The starting design is an antibody Fv that sits across several strands of glycine cleavage system protein H from a Candidatus Bathyarchaeota archaeon. All structures and effects on binding here come from computational prediction, and none has been measured.

Target sequence: MVKIDEYDFPDDLYYTSDHLWIRVEDDKFRVGLDDFGAKAAGKILIVRFKPANSKIEAKKPFGTVESAKWVSGLTLPFTCTIIEVNEALKKKPSLINEDPYNQGWMIVVKPEDINAALKTLYHGESLASWAREDIKKRLKK

Starting design: VH: EVQLVESGGGLVQPGGSLRLSCAASGFTSEFAQDSWVRQAPGKGLEWVASILLVLEDPDYADSVKGRFTISADTSKNTAYLQMNSLRAEDTAVYYCARRLGLLSGFALWGQGTLVTVSS VL: DIQMTQSPSSLSASVGDRVTITCRASQDISIFLAWYQQKPGKAPKLLIYSMSNLESGVPSRFSGSGSGTDFTLTISSLQPEDFATYYCQQNRDLRNTFGQGTKVEIK

In silico complex, binder last:
Amino acid sequence: MVKIDEYDFPDDLYYTSDHLWIRVEDDKFRVGLDDFGAKAAGKILIVRFKPANSKIEAKKPFGTVESAKWVSGLTLPFTCTIIEVNEALKKKPSLINEDPYNQGWMIVVKPEDINAALKTLYHGESLASWAREDIKKRLKK
Amino acid sequence: EVQLVESGGGLVQPGGSLRLSCAASGFTSEFAQDSWVRQAPGKGLEWVASILLVLEDPDYADSVKGRFTISADTSKNTAYLQMNSLRAEDTAVYYCARRLGLLSGFALWGQGTLVTVSS
Amino acid sequence: DIQMTQSPSSLSASVGDRVTITCRASQDISIFLAWYQQKPGKAPKLLIYSMSNLESGVPSRFSGSGSGTDFTLTISSLQPEDFATYYCQQNRDLRNTFGQGTKVEIK
């Protein structure tokens, strides 16, 4: 567990520069919003994802997330296909805030090239240095 | 001020086609949803089709699915409704409407364009 | 699809009356309900979004309330310009279905 201020980053996960976490599950990735992203957004009121079987090109949005103070497109730095969407978020999108690393997962994807995709992500030694610097920048400390 | 203007309505025979346009002037938002809403003479409002601009994600009422196609050209700030295999029950005033985010209502409406499907 | 059912389908009221219109969704739509006013020959006008938020420029005599599946539009003191048809609409997804409408007429 990497901990920076009040934010937790499980160190067995991979992370995008936009604060999405990725868990590798065989040939698929489970994707969610990390603790910093969830706290910074505030209470999530609605989410929308492209449906299962959608092909998502790198850096093109796969979904949107909206709170009272924030709206954003959700992107991945690699090309993939959506395999599954978390339907529980239709009823309770605040699961993203309450349990970001478990019940708050968003989509499961199959990357076009798993090894190339992993190279686009922060993990291991690079995780702590990236997260510390990025949070400092976003909070303007 | 943002305005929506529909065009492309008219008289068409059953089985025919029409293409409606909804031109928006002013503010553009990638998080907007464009929708077509129709109203048959003396009837209530009926949602027909939507597209969420940022995802290019369309959705359709069951009564028009397979016959109608919604699209958007964000460079022209314009949405389209391609209507094929038109039927008499498609006769209505067609409004375009826009909401600026998923937490918003549809604050922006065009004036409506009449589509009449008759022999 | 989420079906929206309005009640009543029509009502007669006098200027100054308190008017309530109800709307029921066939499934939980959380806070994502909007109310519209429509006058003959005109496009609908947004009154209330997200259940209870008053749209800019709409008089404060209009208010919305409700929970998950049951929603109410209230006009606290009916004015002459309020004689119109009112529609609810679910906004939880992109399939934004409407209620059948409630016509408010002069008594």

HC and LC mark the binder's heavy and light chains, each numbered sequentially, and residues without a prefix belong to the target.

In CDR-H2, HC L55 lies against R48, K50, P61, G63 and T64, with a backbone hydrogen bond to K50. HC V54 touches P61, while HC L52 and a salt bridge from HC D57 engage R48. In CDR-H3, HC L102 and HC L103 cover L45, I46 and E66. HC F31 rests on T64, V71 and S72. LC F32 meets I46, LC L94 meets R48, and LC R92 hydrogen-bonds to the backbone of K90.

## Variant 1

The swap is HC L55->Q, and the predicted outcome is a large loss of affinity. The leucine fits between P61, G63, T64 and the long side chains of R48 and K50. With glutamine, the complex cannot be modelled reliably, so the new contacts are unknown. A polar amide may be a poor substitute for hydrocarbon in this enclosed spot.

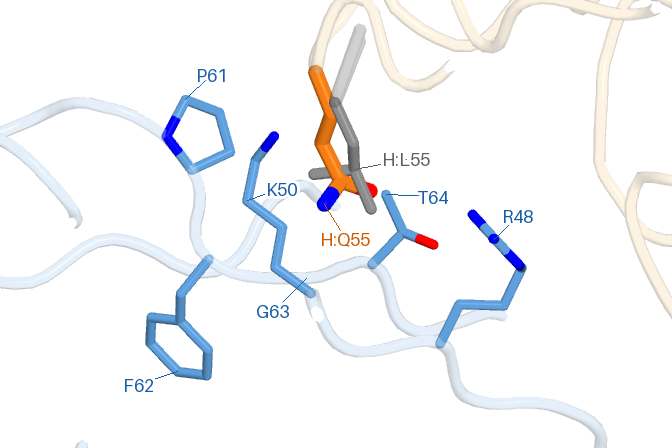
HC L55->Q beside R48, K50, P61 and T64, with the old side chain gray, the new one orange and target residues blue. The close-ups each come from a single predicted structure, whose polar contacts are dashed; the text follows the consensus of the predictions, so the two can differ.

## Variant 2

HC L102->T with HC L103->E gives a predicted drop in affinity. The leucines covered L45, I46 and E66, whereas the threonine only grazes E66 and the glutamate finds no lasting partner. HC D57 also loses its salt bridge, and HC R99 comes close to the like-charged R48. Lost nonpolar cover and an acid introduced near E66 are both plausible costs, but the swaps cannot be separated.

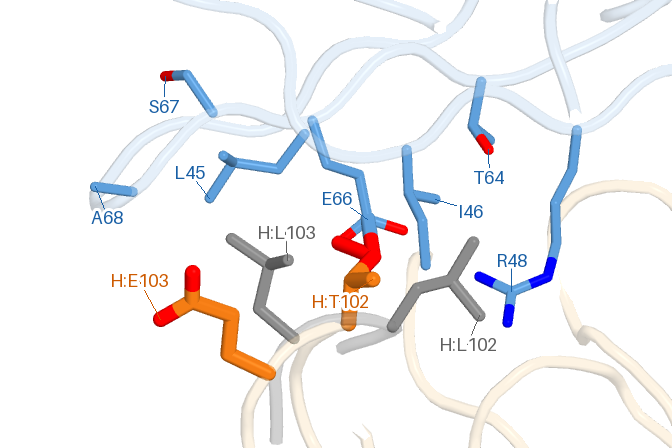
HC L102->T and HC L103->E near L45, I46, R48 and E66.

## Variant 3

HC L55->F leaves the binder's predicted hold looser than in the current lead, still the starting design. The ring keeps the leucine's neighbours and adds F62, but the backbone hydrogen bond to K50 disappears. Together with the glutamine result, this suggests that the site is sensitive to shape as well as polarity.

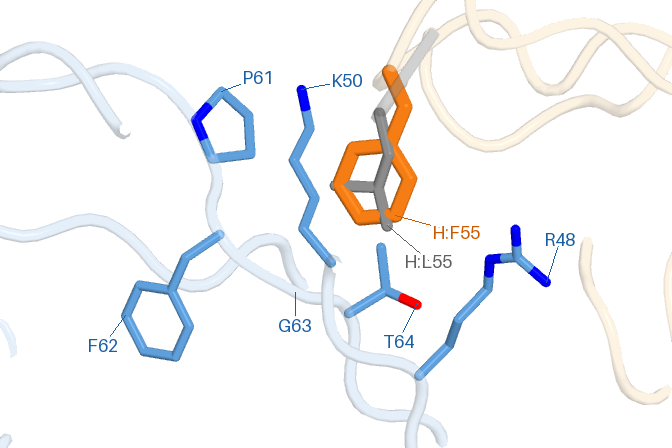
HC L55->F among R48, K50, P61, F62, G63 and T64.

## Variant 4

With HC V54->W, predicted binding goes down sharply. The valine makes a compact contact with P61, and the tryptophan variant yields no trustworthy pose. The indole may be too bulky for this part of CDR-H2.

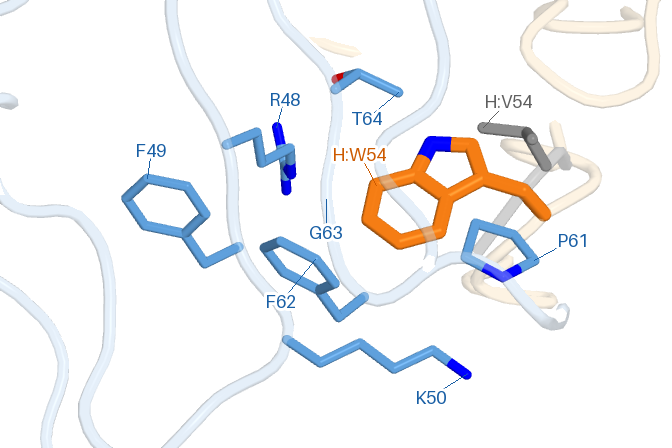
HC V54->W near P61, G63 and T64.

## Variant 5

For HC L103->K, essentially no effect on affinity is expected. The lysine gives up the leucine's contacts with L45, I46 and E66, and the loop sits differently. HC L102 leaves I46 and its backbone bond to E66 for K69 and W70, while HC R99 forms a salt bridge with E66. These new contacts may offset the losses. The swap is not kept.

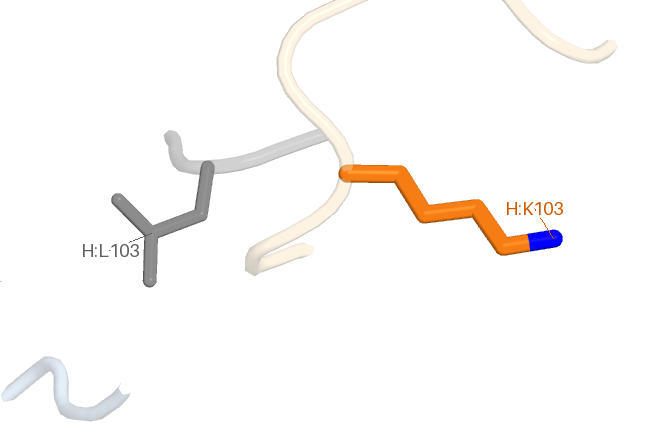
HC L103->K, with the old binder laid onto the new pose and no target residue close enough to draw.

## Variant 6

The swap is HC L103->T, and the predicted outcome is a gain of affinity. Threonine gives up the leucine's contact with I46 but stays against L45 and E66, adding a hydrogen bond to E66. A methyl and a hydroxyl plausibly suit this boundary between a nonpolar residue and an acid. This variant becomes the current lead.

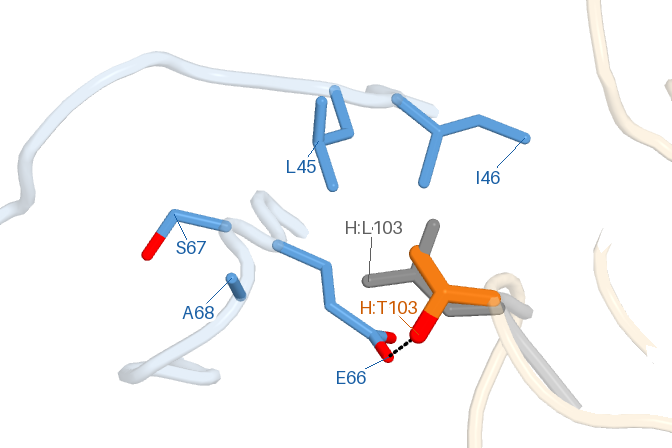
HC L103->T beside L45, I46 and E66.

## Variant 7

HC G101->T brings a predicted affinity gain. The glycine only brushes E66, and the threonine only brushes E66 and V71. Elsewhere, HC L102 now leans on E66 and HC L55 loses T64. These small shifts do not clearly explain the gain, though a branched residue in place of glycine may steady CDR-H3. The swap is carried forward.

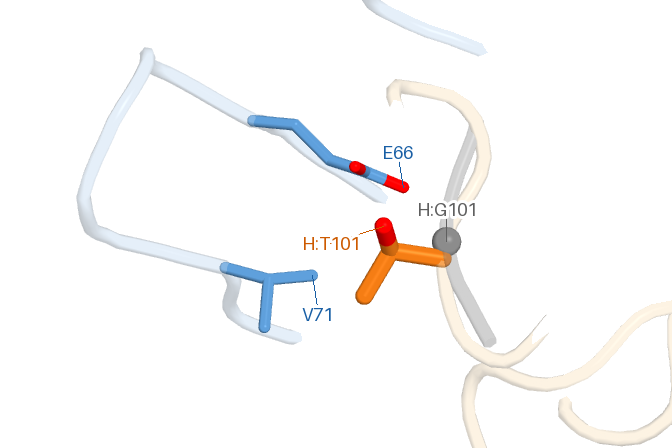
HC G101->T near E66 and V71.

## Variant 8

HC L102->N with LC L94->Q loosens the predicted hold relative to the current lead. The asparagine keeps I46 and the backbone bond to E66, reaches R48 and hydrogen-bonds to T64. The glutamine replaces nonpolar contact with R48 by a hydrogen bond, and HC T101 bonds to E66. However, HC R99 approaches R48, and HC F31 loses a contact it had made with G73. The new bonds may not repay the cost of stripping water from two amides, though neither swap is tested alone.

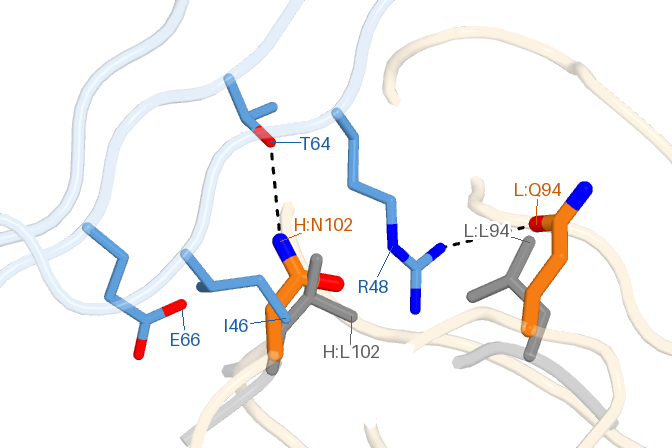
HC L102->N and LC L94->Q with I46, R48, T64 and E66.

## Variant 9

With HC F31->Y, HC T101->N and HC T103->V, predicted binding stays about where it was. The tyrosine keeps V71 and S72, loses T64 and hydrogen-bonds to the backbone of G73. The asparagine only skims E66. The valine retains the threonine's contacts with L45 and E66 but cannot make its side-chain hydrogen bond. Gains and losses may cancel, and none of the swaps is kept.

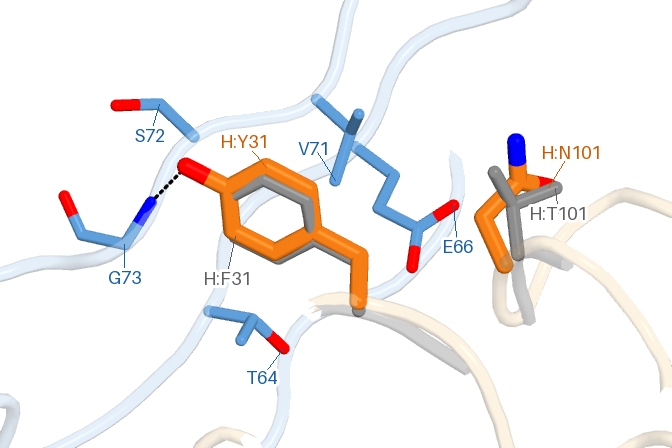
HC F31->Y and HC T101->N near E66, V71, S72 and G73.

## Variant 10

HC V54->W, now on the lead carrying both CDR-H3 threonines, has a strongly detrimental predicted effect. This time there is a usable pose, in which the indole extends from P61 to G63 and T64 while HC L55 loses G63. Tryptophan fares badly in both backgrounds, perhaps because it crowds the neighbouring leucine.

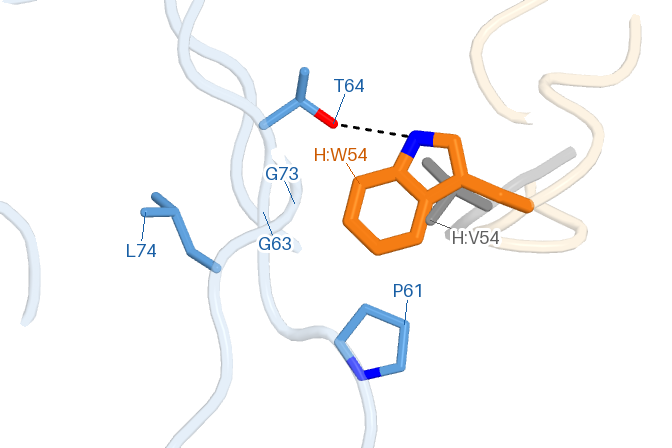
HC V54->W with P61, G63, T64, G73 and L74.

## Variant 11

The swaps are HC V54->I and LC L94->I, and the predicted outcome is higher affinity. HC I54 keeps P61 and reaches T64, while HC F31 withdraws from T64 and G73. LC I94 lies against R48 as the leucine did. Modest reshaping of nonpolar side chains may improve the fit, but neither swap can take the credit alone. Both enter the current lead.

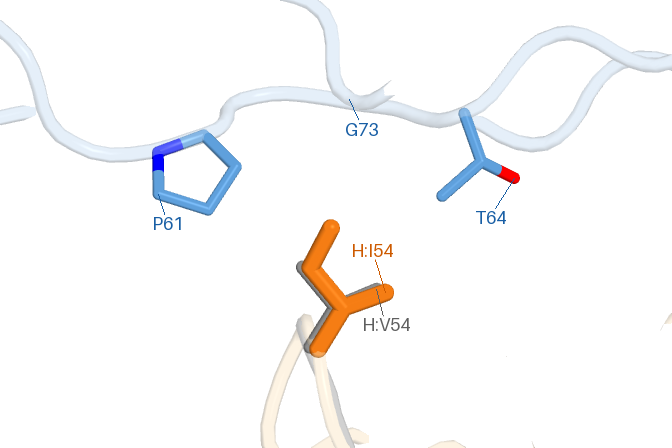
HC V54->I near P61, T64 and G73.

## Variant 12

HC L55->T, HC L102->R and LC D93->N together give a steep predicted fall in affinity. No dependable pose emerges to show what replaces the leucines' contacts or the aspartate's faint contact with R48. Likely liabilities are a small polar residue in the site around P61 and an added positive charge near R48, though their separate effects are unknown.

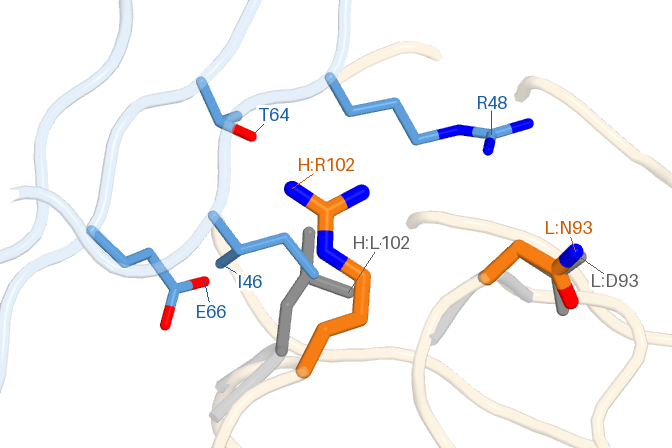
HC L102->R and LC D93->N, laid onto the earlier design's pose, with I46, R48, T64 and E66.

## Variant 13

HC F31->L leaves the predicted hold weaker than in the current lead. The ring spans V71 and S72, but leucine reaches only V71, and HC I54 loses T64. A broad aromatic face seems to suit this strand, which also fits the tyrosine in variant 9.

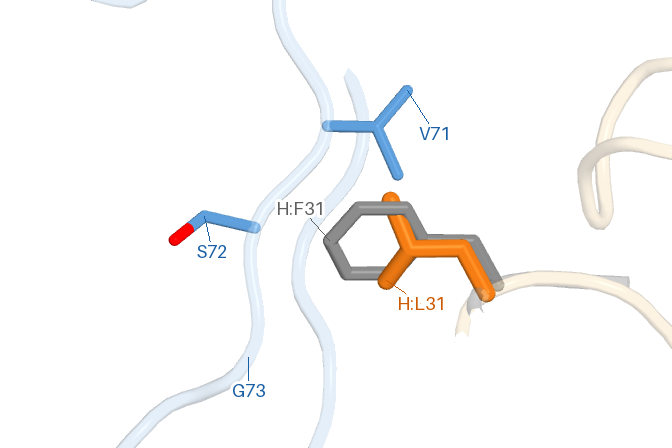
HC F31->L beside V71, S72 and G73.

## Variant 14

With HC L102->F, predicted binding goes down a long way. The ring keeps I46 and the backbone bond to E66, but trades packing against E66 for R48. HC T101 gains a hydrogen bond to E66, while HC T103 comes off L45. The larger side chain may displace the loop, although these changes do not fully explain so large a loss.

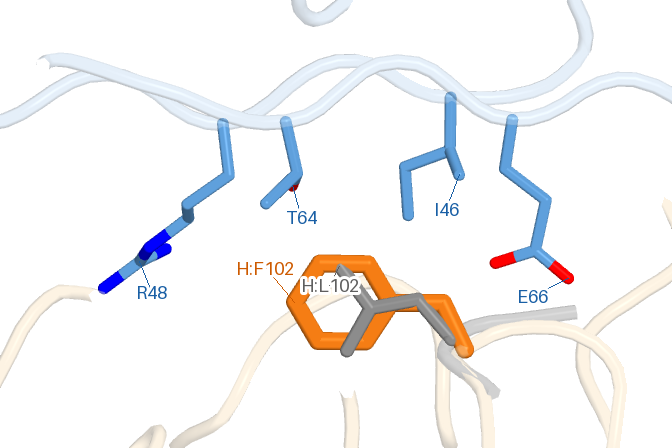
HC L102->F among I46, R48, T64 and E66.

## Variant 15

The expected effect of HC D57->V, HC L100->K and LC I94->Y on affinity is beneficial. Where the isoleucine met only R48, the tyrosine contacts I46, R48 and K90 and hydrogen-bonds to the backbone of V47, using both ring and hydroxyl. HC V57 leaves the salt bridge with R48 and rests on K50, while HC D59 takes over as the arginine's partner. HC position 100 has no stable target contact before or after.

HC L55 also gains F49 and F62, whereas HC I54 loses T64 and LC R92 loses its bond to K90. The tyrosine and the replacement salt bridge offer a plausible explanation, but no swap is isolated. All three are carried forward.

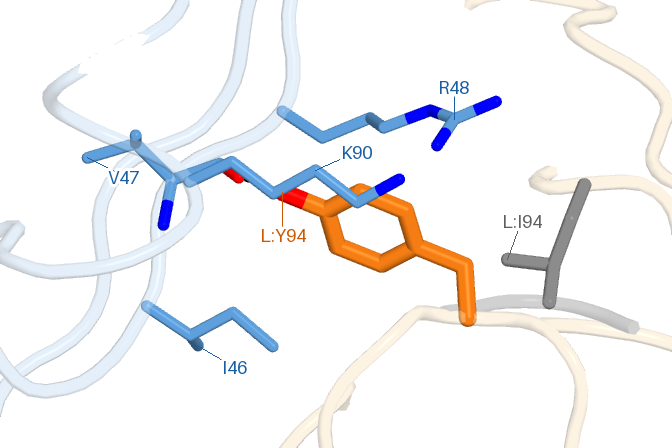
LC I94->Y with I46, V47, R48 and K90.

## Variant 16

The swaps are HC L52->F, HC L55->F and HC T101->F, and the predicted outcome is a large loss of affinity. HC F52 adds T64 to its R48 contact, but HC F55 loses P61 and T64. HC F101 touches V71 and gives up the hydrogen bond to E66 that the threonine makes in the current lead. HC I54 regains T64, and HC V57 leaves K50. The rings may crowd the interface, in line with the loss from HC L55->F alone.

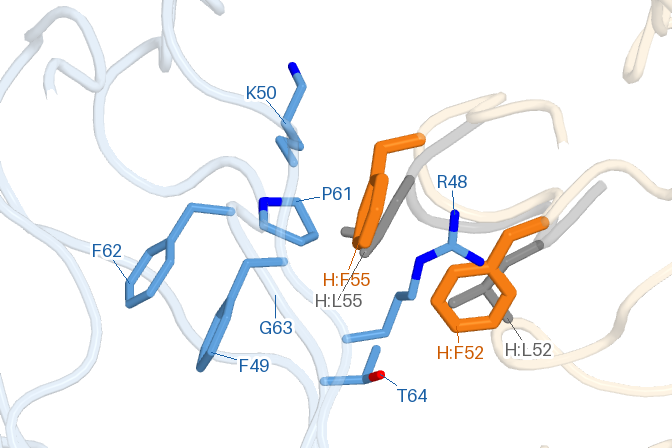
HC L55->F and HC L52->F with R48, F49, K50, P61 and T64.

## The resulting design

Variant 15 is the best overall, with a confidently modelled interface and much stronger predicted binding than the start. It carries HC V54->I, HC D57->V, HC L100->K, HC G101->T, HC L103->T and LC L94->Y.

Final design: VH: EVQLVESGGGLVQPGGSLRLSCAASGFTSEFAQDSWVRQAPGKGLEWVASILLILEVPDYADSVKGRFTISADTSKNTAYLQMNSLRAEDTAVYYCARRKTLTSGFALWGQGTLVTVSS VL: DIQMTQSPSSLSASVGDRVTITCRASQDISIFLAWYQQKPGKAPKLLIYSMSNLESGVPSRFSGSGSGTDFTLTISSLQPEDFATYYCQQNRDYRNTFGQGTKVEIK

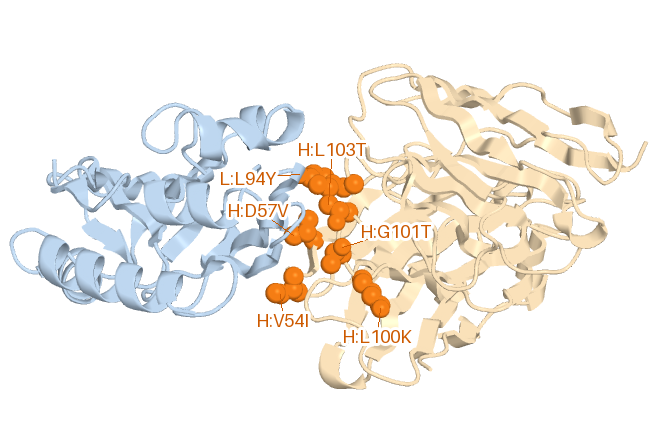
The whole final complex, with the target pale blue, the binder pale orange and side chains that differ from the start as orange spheres.

## What the target wants

The predictions favor medium-sized aliphatic side chains at the core of the interface. HC L55 fills the site formed by R48 to K50 and P61 to T64, with HC I54 beside it on P61. HC L102 covers I46 while its backbone bonds to E66. Every variant replacing either leucine has weaker predicted binding.

Around E66, the models favor small hydroxyl-bearing residues, with threonine at HC 101 and HC 103, although HC 103 tolerates some variety. R48 is met by nonpolar contact from HC L52 and by an acid, HC D59 in the final design. Aromatics appear to suit HC 31, over V71 and S72, and LC 94, where tyrosine can reach the backbone of V47, though that tyrosine is only tested alongside other swaps.

The predictions argue against large rings at HC 54, HC 55 and HC 102, against polar replacements for the core leucines, and more tentatively against positive charge near R48. Extra contacts or hydrogen bonds are not enough when the side chain's size or polarity fits the site poorly.